The target is a heavy-metal-associated domain-containing protein from Allomuricauda.

Target sequence, whose residues are cited without a prefix: MSFLSKNIVPDTRGRIFTTNAETMDDLAEIKRQLLKMKGIDDVTIDHKKYPKELVVRTNRMVSVENIQKEVGKLGFDILSKGIFAI

Starting antibody Fv, with heavy (H:) and light (L:) chains each numbered sequentially: VH: QVQLQQSGAEVMKPGASVKISCKGTGYTSKAHVVEWVKQRPGHGLERIGEIIVRVGTTNYNEKFRGKATFTADKSSKTAYMQLSSLTSEDSAVYYCARISFLTLAFAYWGQGTSVTVSS VL: DVLMTQTPLSLPVSLGDQASISCRSSQSLVYSNTNTYLEWYLQKPGQSPKLLIYKVSNLASGVPDRFSGSGSGTDFTLKISRVEAEDLGVYYCFQRKNRPETFGGGTKLEIK

Predicted starting complex, target first:
Amino acid sequence: MSFLSKNIVPDTRGRIFTTNAETMDDLAEIKRQLLKMKGIDDVTIDHKKYPKELVVRTNRMVSVENIQKEVGKLGFDILSKGIFAI
Amino acid sequence: QVQLQQSGAEVMKPGASVKISCKGTGYTSKAHVVEWVKQRPGHGLERIGEIIVRVGTTNYNEKFRGKATFTADKSSKTAYMQLSSLTSEDSAVYYCARISFLTLAFAYWGQGTSVTVSS
Amino acid sequence: DVLMTQTPLSLPVSLGDQASISCRSSQSLVYSNTNTYLEWYLQKPGQSPKLLIYKVSNLASGVPDRFSGSGSGTDFTLKISRVEAEDLGVYYCFQRKNRPETFGGGTKLEIK
């Protein structure tokens, strides 16, 4: 659905994103920046995947575009892999 | 091993500007986020802000906006902080620092740069 | 700004004593899922600060287990079970939840 493709709603499973950041240090900086966003509850890094993945959980609605903008401030890209962390 | 090497001590006159450097080595991060911390004698530690060396993006504690200006040289992984319109309040040791992925906390610190503003 | 208040400002001890340092934040540091990014640093004379504890209670690499951290919400404590000479210096708490991220005012651990 286009609303859920553009927005993360609270869900215990979280939302999976892929990123072109490759090192644990860069993934940690992405996590740190995302955790400062209003509504972000938790960020979990799955460094064993290619491309690298993050699971983002929220406690309110958060736009995917705002997450992409925050990661872009580090010079990386992040893309939603799906609507839910299925 | 991660190292942060800062430039040497500076003695400056009031009203001048000073630019201090922090060069990172041994760190695999492409973003290379460098954070700056001020320590005045008797006043403890204050975080000034950060620069993302890869892209030049900055974030300042509002208290230091207009006083501190961050720049960077991406190719040398060197961050710079310029302090303008120096007063005795700017006399301090200035540290650069970086987080580690294991802790998300300041695990790596430069050796500090002493800035002394004297008449 | 989140104010971080440390007590005491100075803590004189004898070697081998237990030491306890308090840090209180002006706002809750808990995320909604109970993660808390509260850190402790030690600065020895003439040295850069050194990370001791992250996320309230986790010891950083190389930190002896005589150090411990505890607390939640707004009230946090660093304890040293048996003070050694290498533990002397100034201890700072630091909050990483809210911009601007802020340090406590410091607690000087010193010999009586």

All structures and effects on binding described here come from computational prediction, not from measurement.

## Step 1: H:V33Y + H:I52L

In the starting design, the first reference, H:Val33 in CDR-H1 rests against the target's Glu29, and H:Ile52 in CDR-H2 against Leu74. H:V33Y + H:I52L appears to impair predicted binding severely, and the pair is discarded. The variant cannot be placed reliably on the target, so its contacts are unknown. The tyrosine may crowd the interface or the leucine may fit poorly, but the effects cannot be separated.

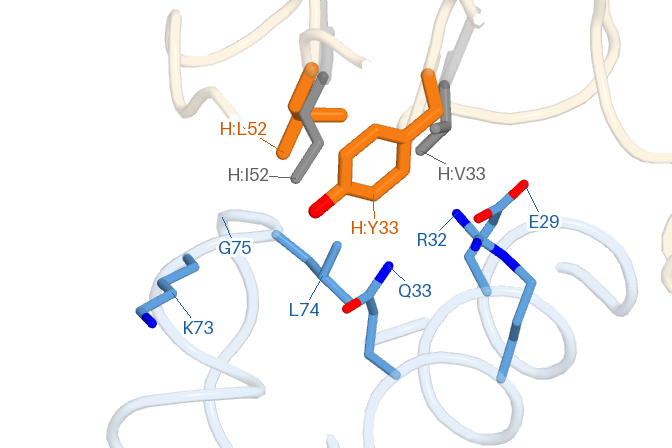
H:V33Y + H:I52L near Glu29 and Leu74, with old side chains gray, new ones orange and target residues blue. Only one of the repeated predictions is pictured each time, with dashes for its possible hydrogen bonds; only those that persist from model to model count as bonds in the text.

## Step 2: H:F101S

H:Phe101 in CDR-H3 lies against Met24 and Asp25. As a variant of the reference, H:F101S is predicted to be a much stronger binder, and it becomes the new reference. Serine keeps the Met24 contact and hydrogen-bonds to Asp25, while L:Asn33 stops packing against Asp41. A side chain able to donate a hydrogen bond plausibly suits this acidic spot better than a purely nonpolar ring.

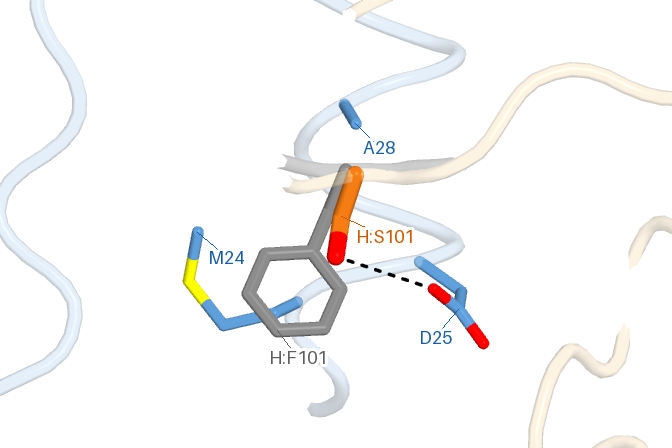
H:F101S beside Met24, Asp25 and Ala28.

## Step 3: L:S32R

L:Ser32 in CDR-L1 hydrogen-bonds through both backbone and side chain to Asp41, on a target strand. Upon L:S32R, the modelled complex forms far less readily, so serine stays. No dependable binding geometry emerges. Although arginine complements the charge of Asp41, it is probably too long for so close an approach.

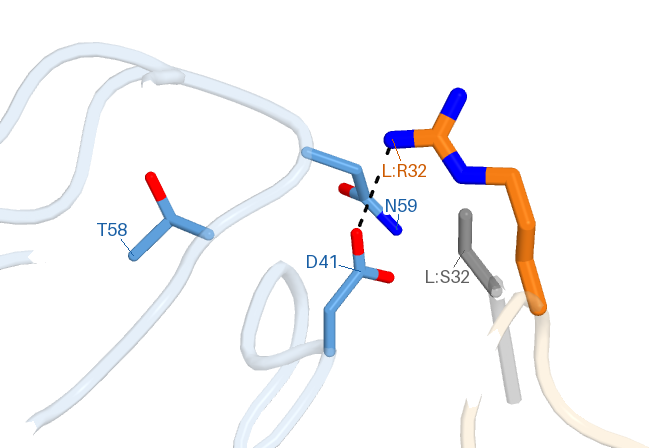
L:S32R near Asp41, Thr58 and Asn59.

## Step 4: L:S32L + L:T34A

The Asp41-bonded L:Ser32 now changes together with L:Thr34, which has no lasting target contact. In the L:S32L + L:T34A variant, the predicted hold on the target is weaker, and neither mutation is kept. Leucine retains the backbone bond and leans on Asp41 and Asn59, while alanine stays clear of the target. Trading a small polar group for hydrocarbon beside a carboxylate is the likely cost, though L:T34A may contribute.

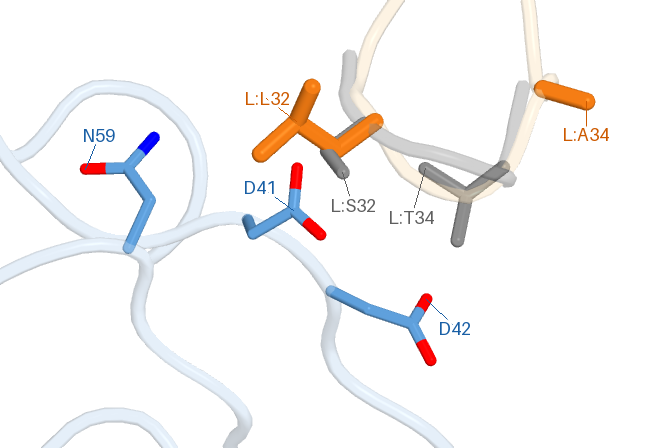
L:S32L + L:T34A near Asp41, Asp42 and Asn59.

## Step 5: H:I52V + H:T57N

In CDR-H2, H:Ile52 contacts Leu74 and H:Thr57 hydrogen-bonds to the Lys73 backbone. H:I52V + H:T57N appears to improve predicted binding, and both mutations enter the reference. Valine and asparagine reproduce those same interactions, and H:Val55 loses its packing on Leu74. The contacts therefore do not explain the gain, which cannot be assigned to either mutation.

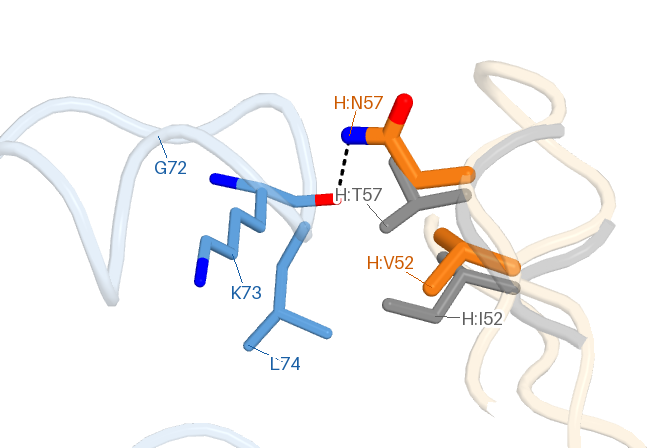
H:I52V + H:T57N beside Gly72, Lys73 and Leu74.

## Step 6: H:V55T + L:R96W

H:Val55 in CDR-H2 only grazes Lys73, Leu74 and Gly75, while L:Arg96 in CDR-L3 sits near the similarly charged Arg32. As a variant of the reference, H:V55T + L:R96W is a stronger binder in the prediction, and it takes over as the reference.

Threonine hydrogen-bonds to the Lys73 backbone and packs against Lys73 and Leu74. Tryptophan lies across Arg32, Leu35 and Lys36, and H:Glu50 gains a salt bridge to Lys36. Both the added hydroxyl at the helix end and the relief of charge repulsion could help, in unknown proportions.

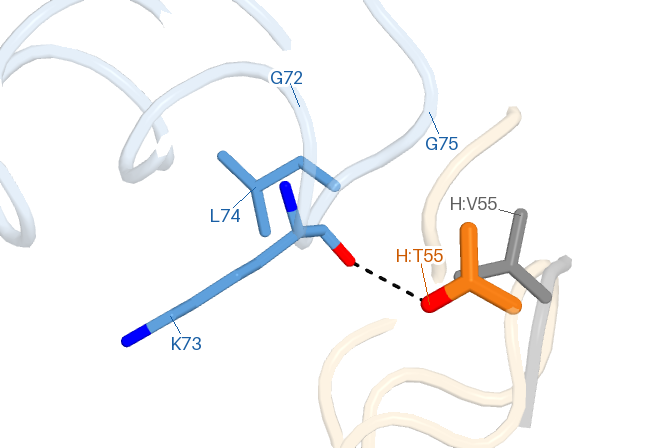
H:V55T beside Lys73, Leu74 and Gly75.

## Step 7: L:W96G

The newly installed L:Trp96 covers Arg32, Leu35 and Lys36. Upon L:W96G, the complex is predicted to form about as readily, and tryptophan remains. Glycine merely brushes Lys36; H:Glu50 gains a salt bridge to Arg32, and H:Arg98 loses one to Glu29. The ring thus seems dispensable, and any earlier benefit at this position may have come from removing arginine.

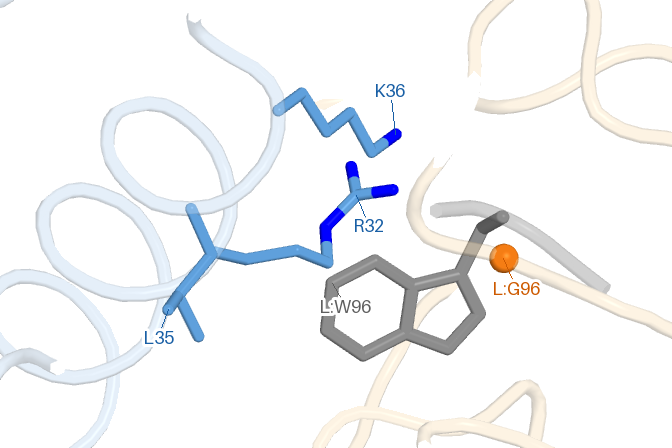
L:W96G facing Arg32, Leu35 and Lys36.

## Step 8: H:L104I + L:N35S

H:Leu104 in CDR-H3 packs against Ala28 and Lys31, with its backbone bonded to Arg32, and L:Asn35 in CDR-L1 hardly reaches Asp42. In the H:L104I + L:N35S variant, the computed hold is essentially unchanged, and the reference stands. Isoleucine keeps the backbone bond and packs on Lys31 and Arg32, while serine makes no stable contact. Either aliphatic isomer apparently fits this helix face.

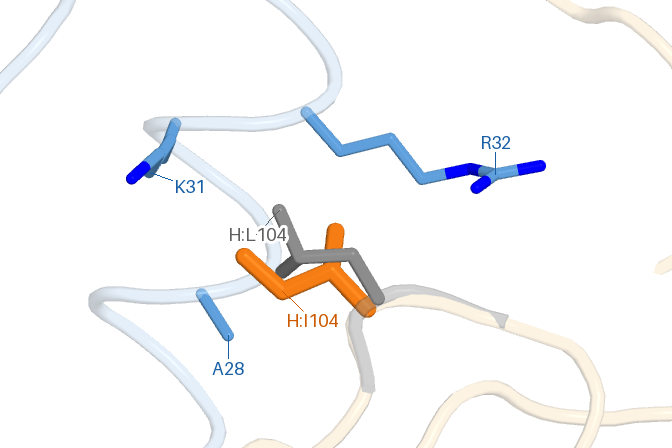
H:L104I against Ala28, Lys31 and Arg32.

## Step 9: H:R54L + L:S32D

H:Arg54 in CDR-H2 bonds to the Gly75 backbone and rests on Gly75 and Phe76, while L:Ser32 bonds to Asp41. H:R54L + L:S32D appears to have no real effect on predicted binding and is not adopted. Leucine only skims Leu74 and Gly75, and aspartate brings a like charge near Asp41. New packing by L:Thr34 on Asp41 and L:Lys97 on Leu35 may compensate. Alongside steps 3 and 4, this suggests that size matters more than charge at L:32.

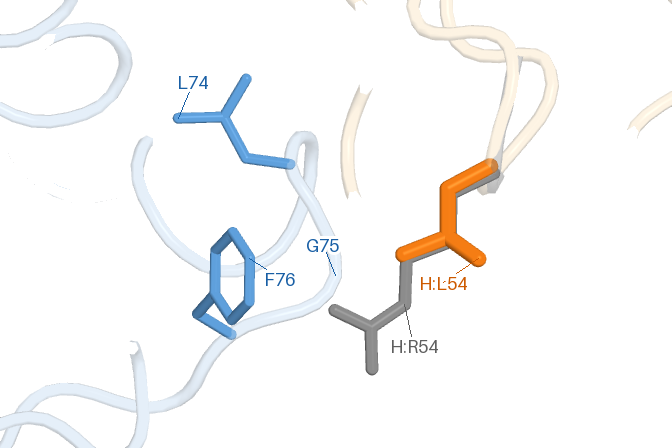
H:R54L near Leu74, Gly75 and Phe76.

## Step 10: H:F106M

H:Phe106 in CDR-H3 makes only glancing contact with Arg32. As a variant of the reference, H:F106M is predicted to be an equally effective binder and is set aside. Methionine has no persistent target contact, so the position probably contributes little directly.

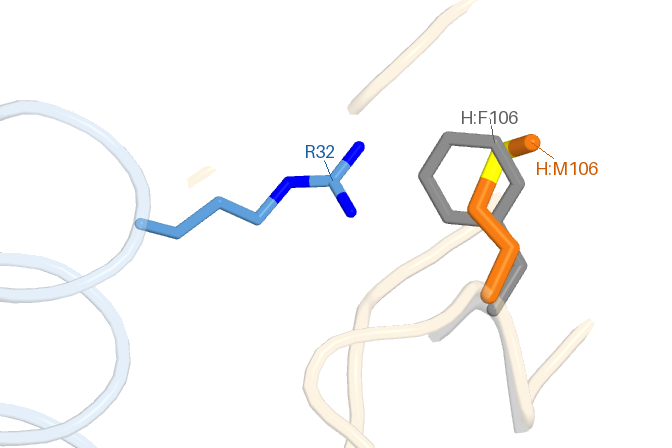
H:F106M near Arg32.

## Step 11: H:R54L

H:Arg54, the partner of Gly75 and Phe76, is now mutated alone. Upon H:R54L, the modelled complex forms about as readily, leaving the reference in place. Leucine again scarcely meets the target, while H:Ala31 shifts from Leu74 to Phe76. The arginine's contacts seem replaceable, which also suggests that L:S32D was close to neutral in step 9.

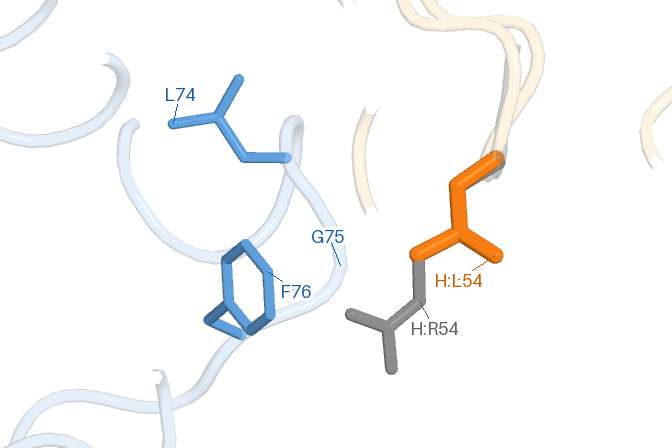
H:R54L alone, beside Leu74, Gly75 and Phe76.

## Step 12: H:K30V + L:Y31A

H:Lys30 in CDR-H1 bonds to Asp26 through its backbone. L:Tyr31 in CDR-L1 bonds to the Leu35 backbone and packs on Leu35 and Asp41. In the H:K30V + L:Y31A variant, the predicted hold is much the same, and the pair is not retained. Valine preserves the Asp26 bond, which needs no particular side chain. Alanine gives up nearly all of the tyrosine's contacts, but L:Lys97 now bonds to the backbones of Leu35 and Ile40, perhaps standing in for it.

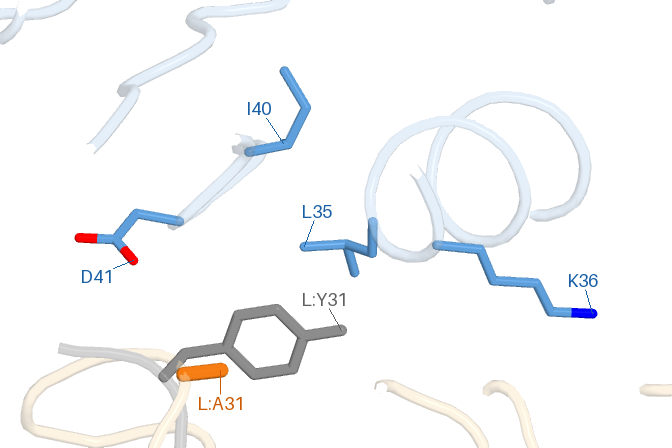
L:Y31A near Leu35, Ile40 and Asp41.

## Step 13: L:Y37F + L:K97R

L:Tyr37 in CDR-L1 packs on Leu35, and L:Lys97 in CDR-L3 lightly touches Leu35 and Lys36. L:Y37F + L:K97R appears to leave predicted binding about level, so the reference is kept. Phenylalanine maintains the packing without a hydroxyl. Arginine bonds to the Leu35 and Ile40 backbones as L:Tyr31 loses its Leu35 contacts, so one donor probably just replaces another.

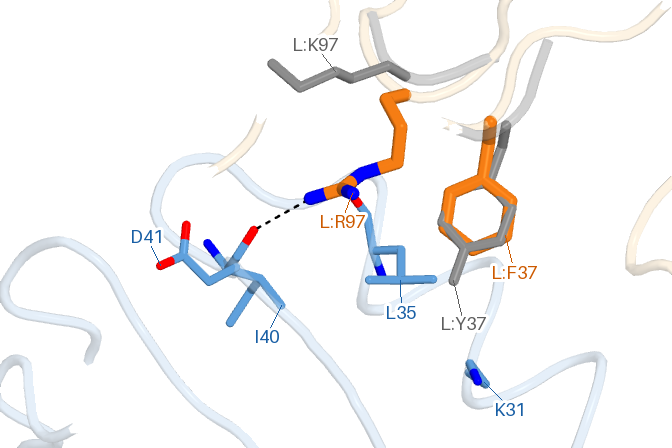
L:Y37F + L:K97R around Leu35, Ile40 and Asp41.

## Step 14: L:N33S + L:R99G

L:Asn33 in CDR-L1 bonds to and packs on Asp42. L:Arg99 in CDR-L3 bonds to Gln33 and forms a salt bridge with Glu70, but lies near the positive Lys36. As a variant of the reference, L:N33S + L:R99G is computed to bind about equally well and is not carried forward. Serine shifts to Asp41, and glycine loses touch with the target. Relief of the repulsion with Lys36 may balance the lost bonds.

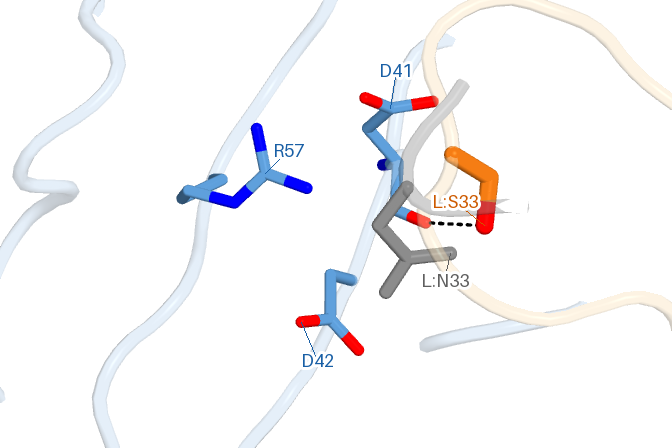
L:N33S near Asp41, Asp42 and Arg57.

## Step 15: H:S101W + L:W96F

H:Ser101 now contacts only Met24, while L:Trp96 spans Arg32, Leu35 and Lys36. Upon H:S101W + L:W96F, the complex is expected to form about as readily, and the reference is unchanged. Tryptophan packs on Met24 and Asp25, and phenylalanine covers the same residues as its predecessor. Since H:101 accommodates a large ring here, reduced bulk is unlikely to explain step 2 by itself.

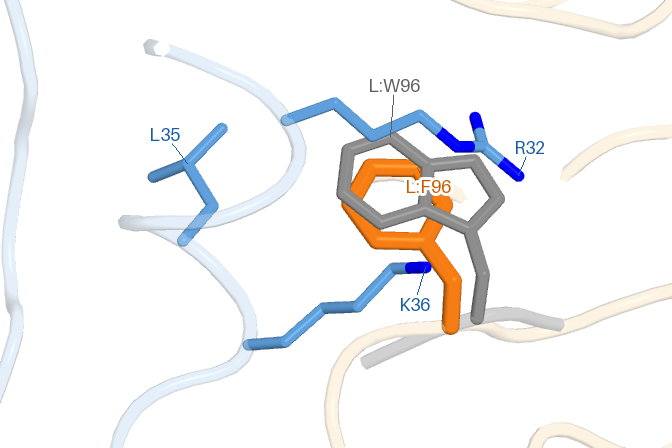
L:W96F against Arg32, Leu35 and Lys36.

## Step 16: L:Y31T

L:Tyr31 packs on Leu35 and Asp41 and bonds to the Leu35 backbone. In the L:Y31T variant, the modelled hold is about the same, and tyrosine is retained. Threonine makes only marginal contact with Asp41 and Asn59. As in step 12, L:Lys97 engages the Leu35 and Ile40 backbones, which may offset the loss.

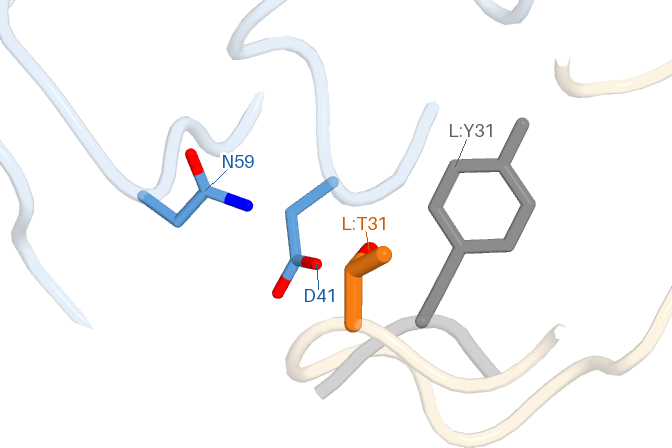
L:Y31T near Asp41 and Asn59, with the previous binder superposed on the new pose.

## Step 17: H:R54G + L:N33S

H:Arg54 engages Gly75 and Phe76, and L:Asn33 engages Asp42. H:R54G + L:N33S appears to make no appreciable difference to predicted binding, and neither mutation is adopted. Both new residues lack lasting target contacts, and L:Lys97 again replaces L:Tyr31 at Leu35. Neither original side chain seems essential.

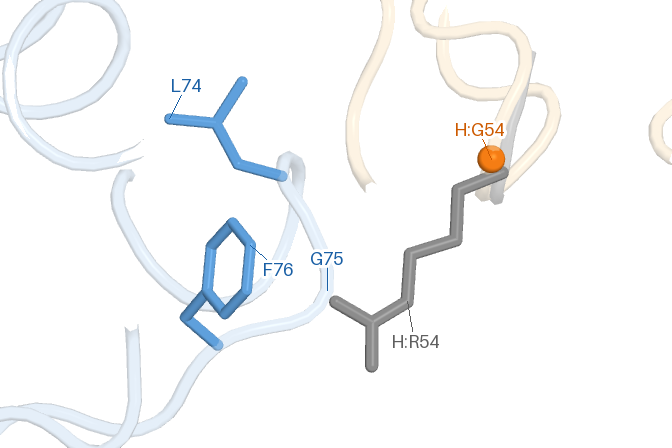
H:R54G near Leu74, Gly75 and Phe76.

## Design preferences of the target

The best design is the reference established in step 6, carrying H:I52V + H:V55T + H:T57N + H:F101S + L:R96W. Its interface is modelled with confidence, and it is predicted to bind far better than the starting Fv.

Final sequence: VH: QVQLQQSGAEVMKPGASVKISCKGTGYTSKAHVVEWVKQRPGHGLERIGEIVVRTGNTNYNEKFRGKATFTADKSSKTAYMQLSSLTSEDSAVYYCARISSLTLAFAYWGQGTSVTVSS VL: DVLMTQTPLSLPVSLGDQASISCRSSQSLVYSNTNTYLEWYLQKPGQSPKLLIYKVSNLASGVPDRFSGSGSGTDFTLKISRVEAEDLGVYYCFQWKNRPETFGGGTKLEIK

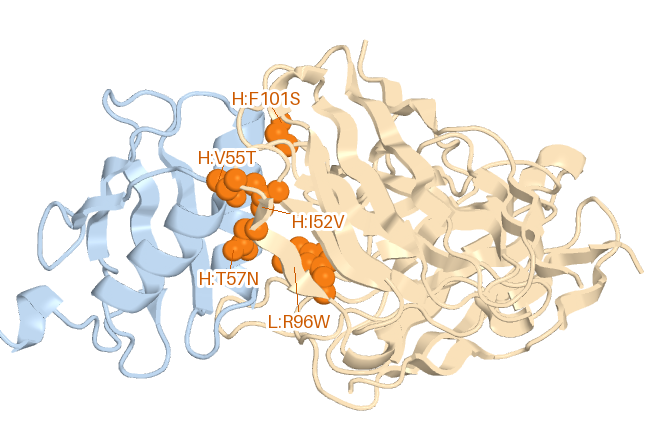
The final complex, with the target pale blue, the binder pale orange and side chains that differ from the start as orange spheres.

The modelled interface centres on the target helix from Met24 to Lys36. H:Ser29 and the backbones of H:Lys30 and H:Ala31 bond to Asp26, while H:Val33, H:Ile99, H:Leu104 and L:Tyr37 supply nonpolar packing along the helix. H:Arg98 pairs with Glu29, H:Glu35 with Arg32, and H:Glu50 and L:Glu101 with Lys36, although the H:Glu35 bridge often disappears without a predicted penalty.

The predictions favor serine over phenylalanine at H:101, beside Met24 and Asp25, and a small polar residue at L:32, against Asp41. At Lys73 and Leu74 they favor valine at H:52, threonine at H:55 and asparagine at H:57, and facing Arg32 an uncharged residue of almost any size at L:96, though these four changes arose in pairs. H:54, H:106, L:31 and L:33 tolerate the substitutions tried. The choices to avoid, on these predictions, are arginine and probably leucine at L:32, the combination H:V33Y + H:I52L, and possibly a positive charge at L:96.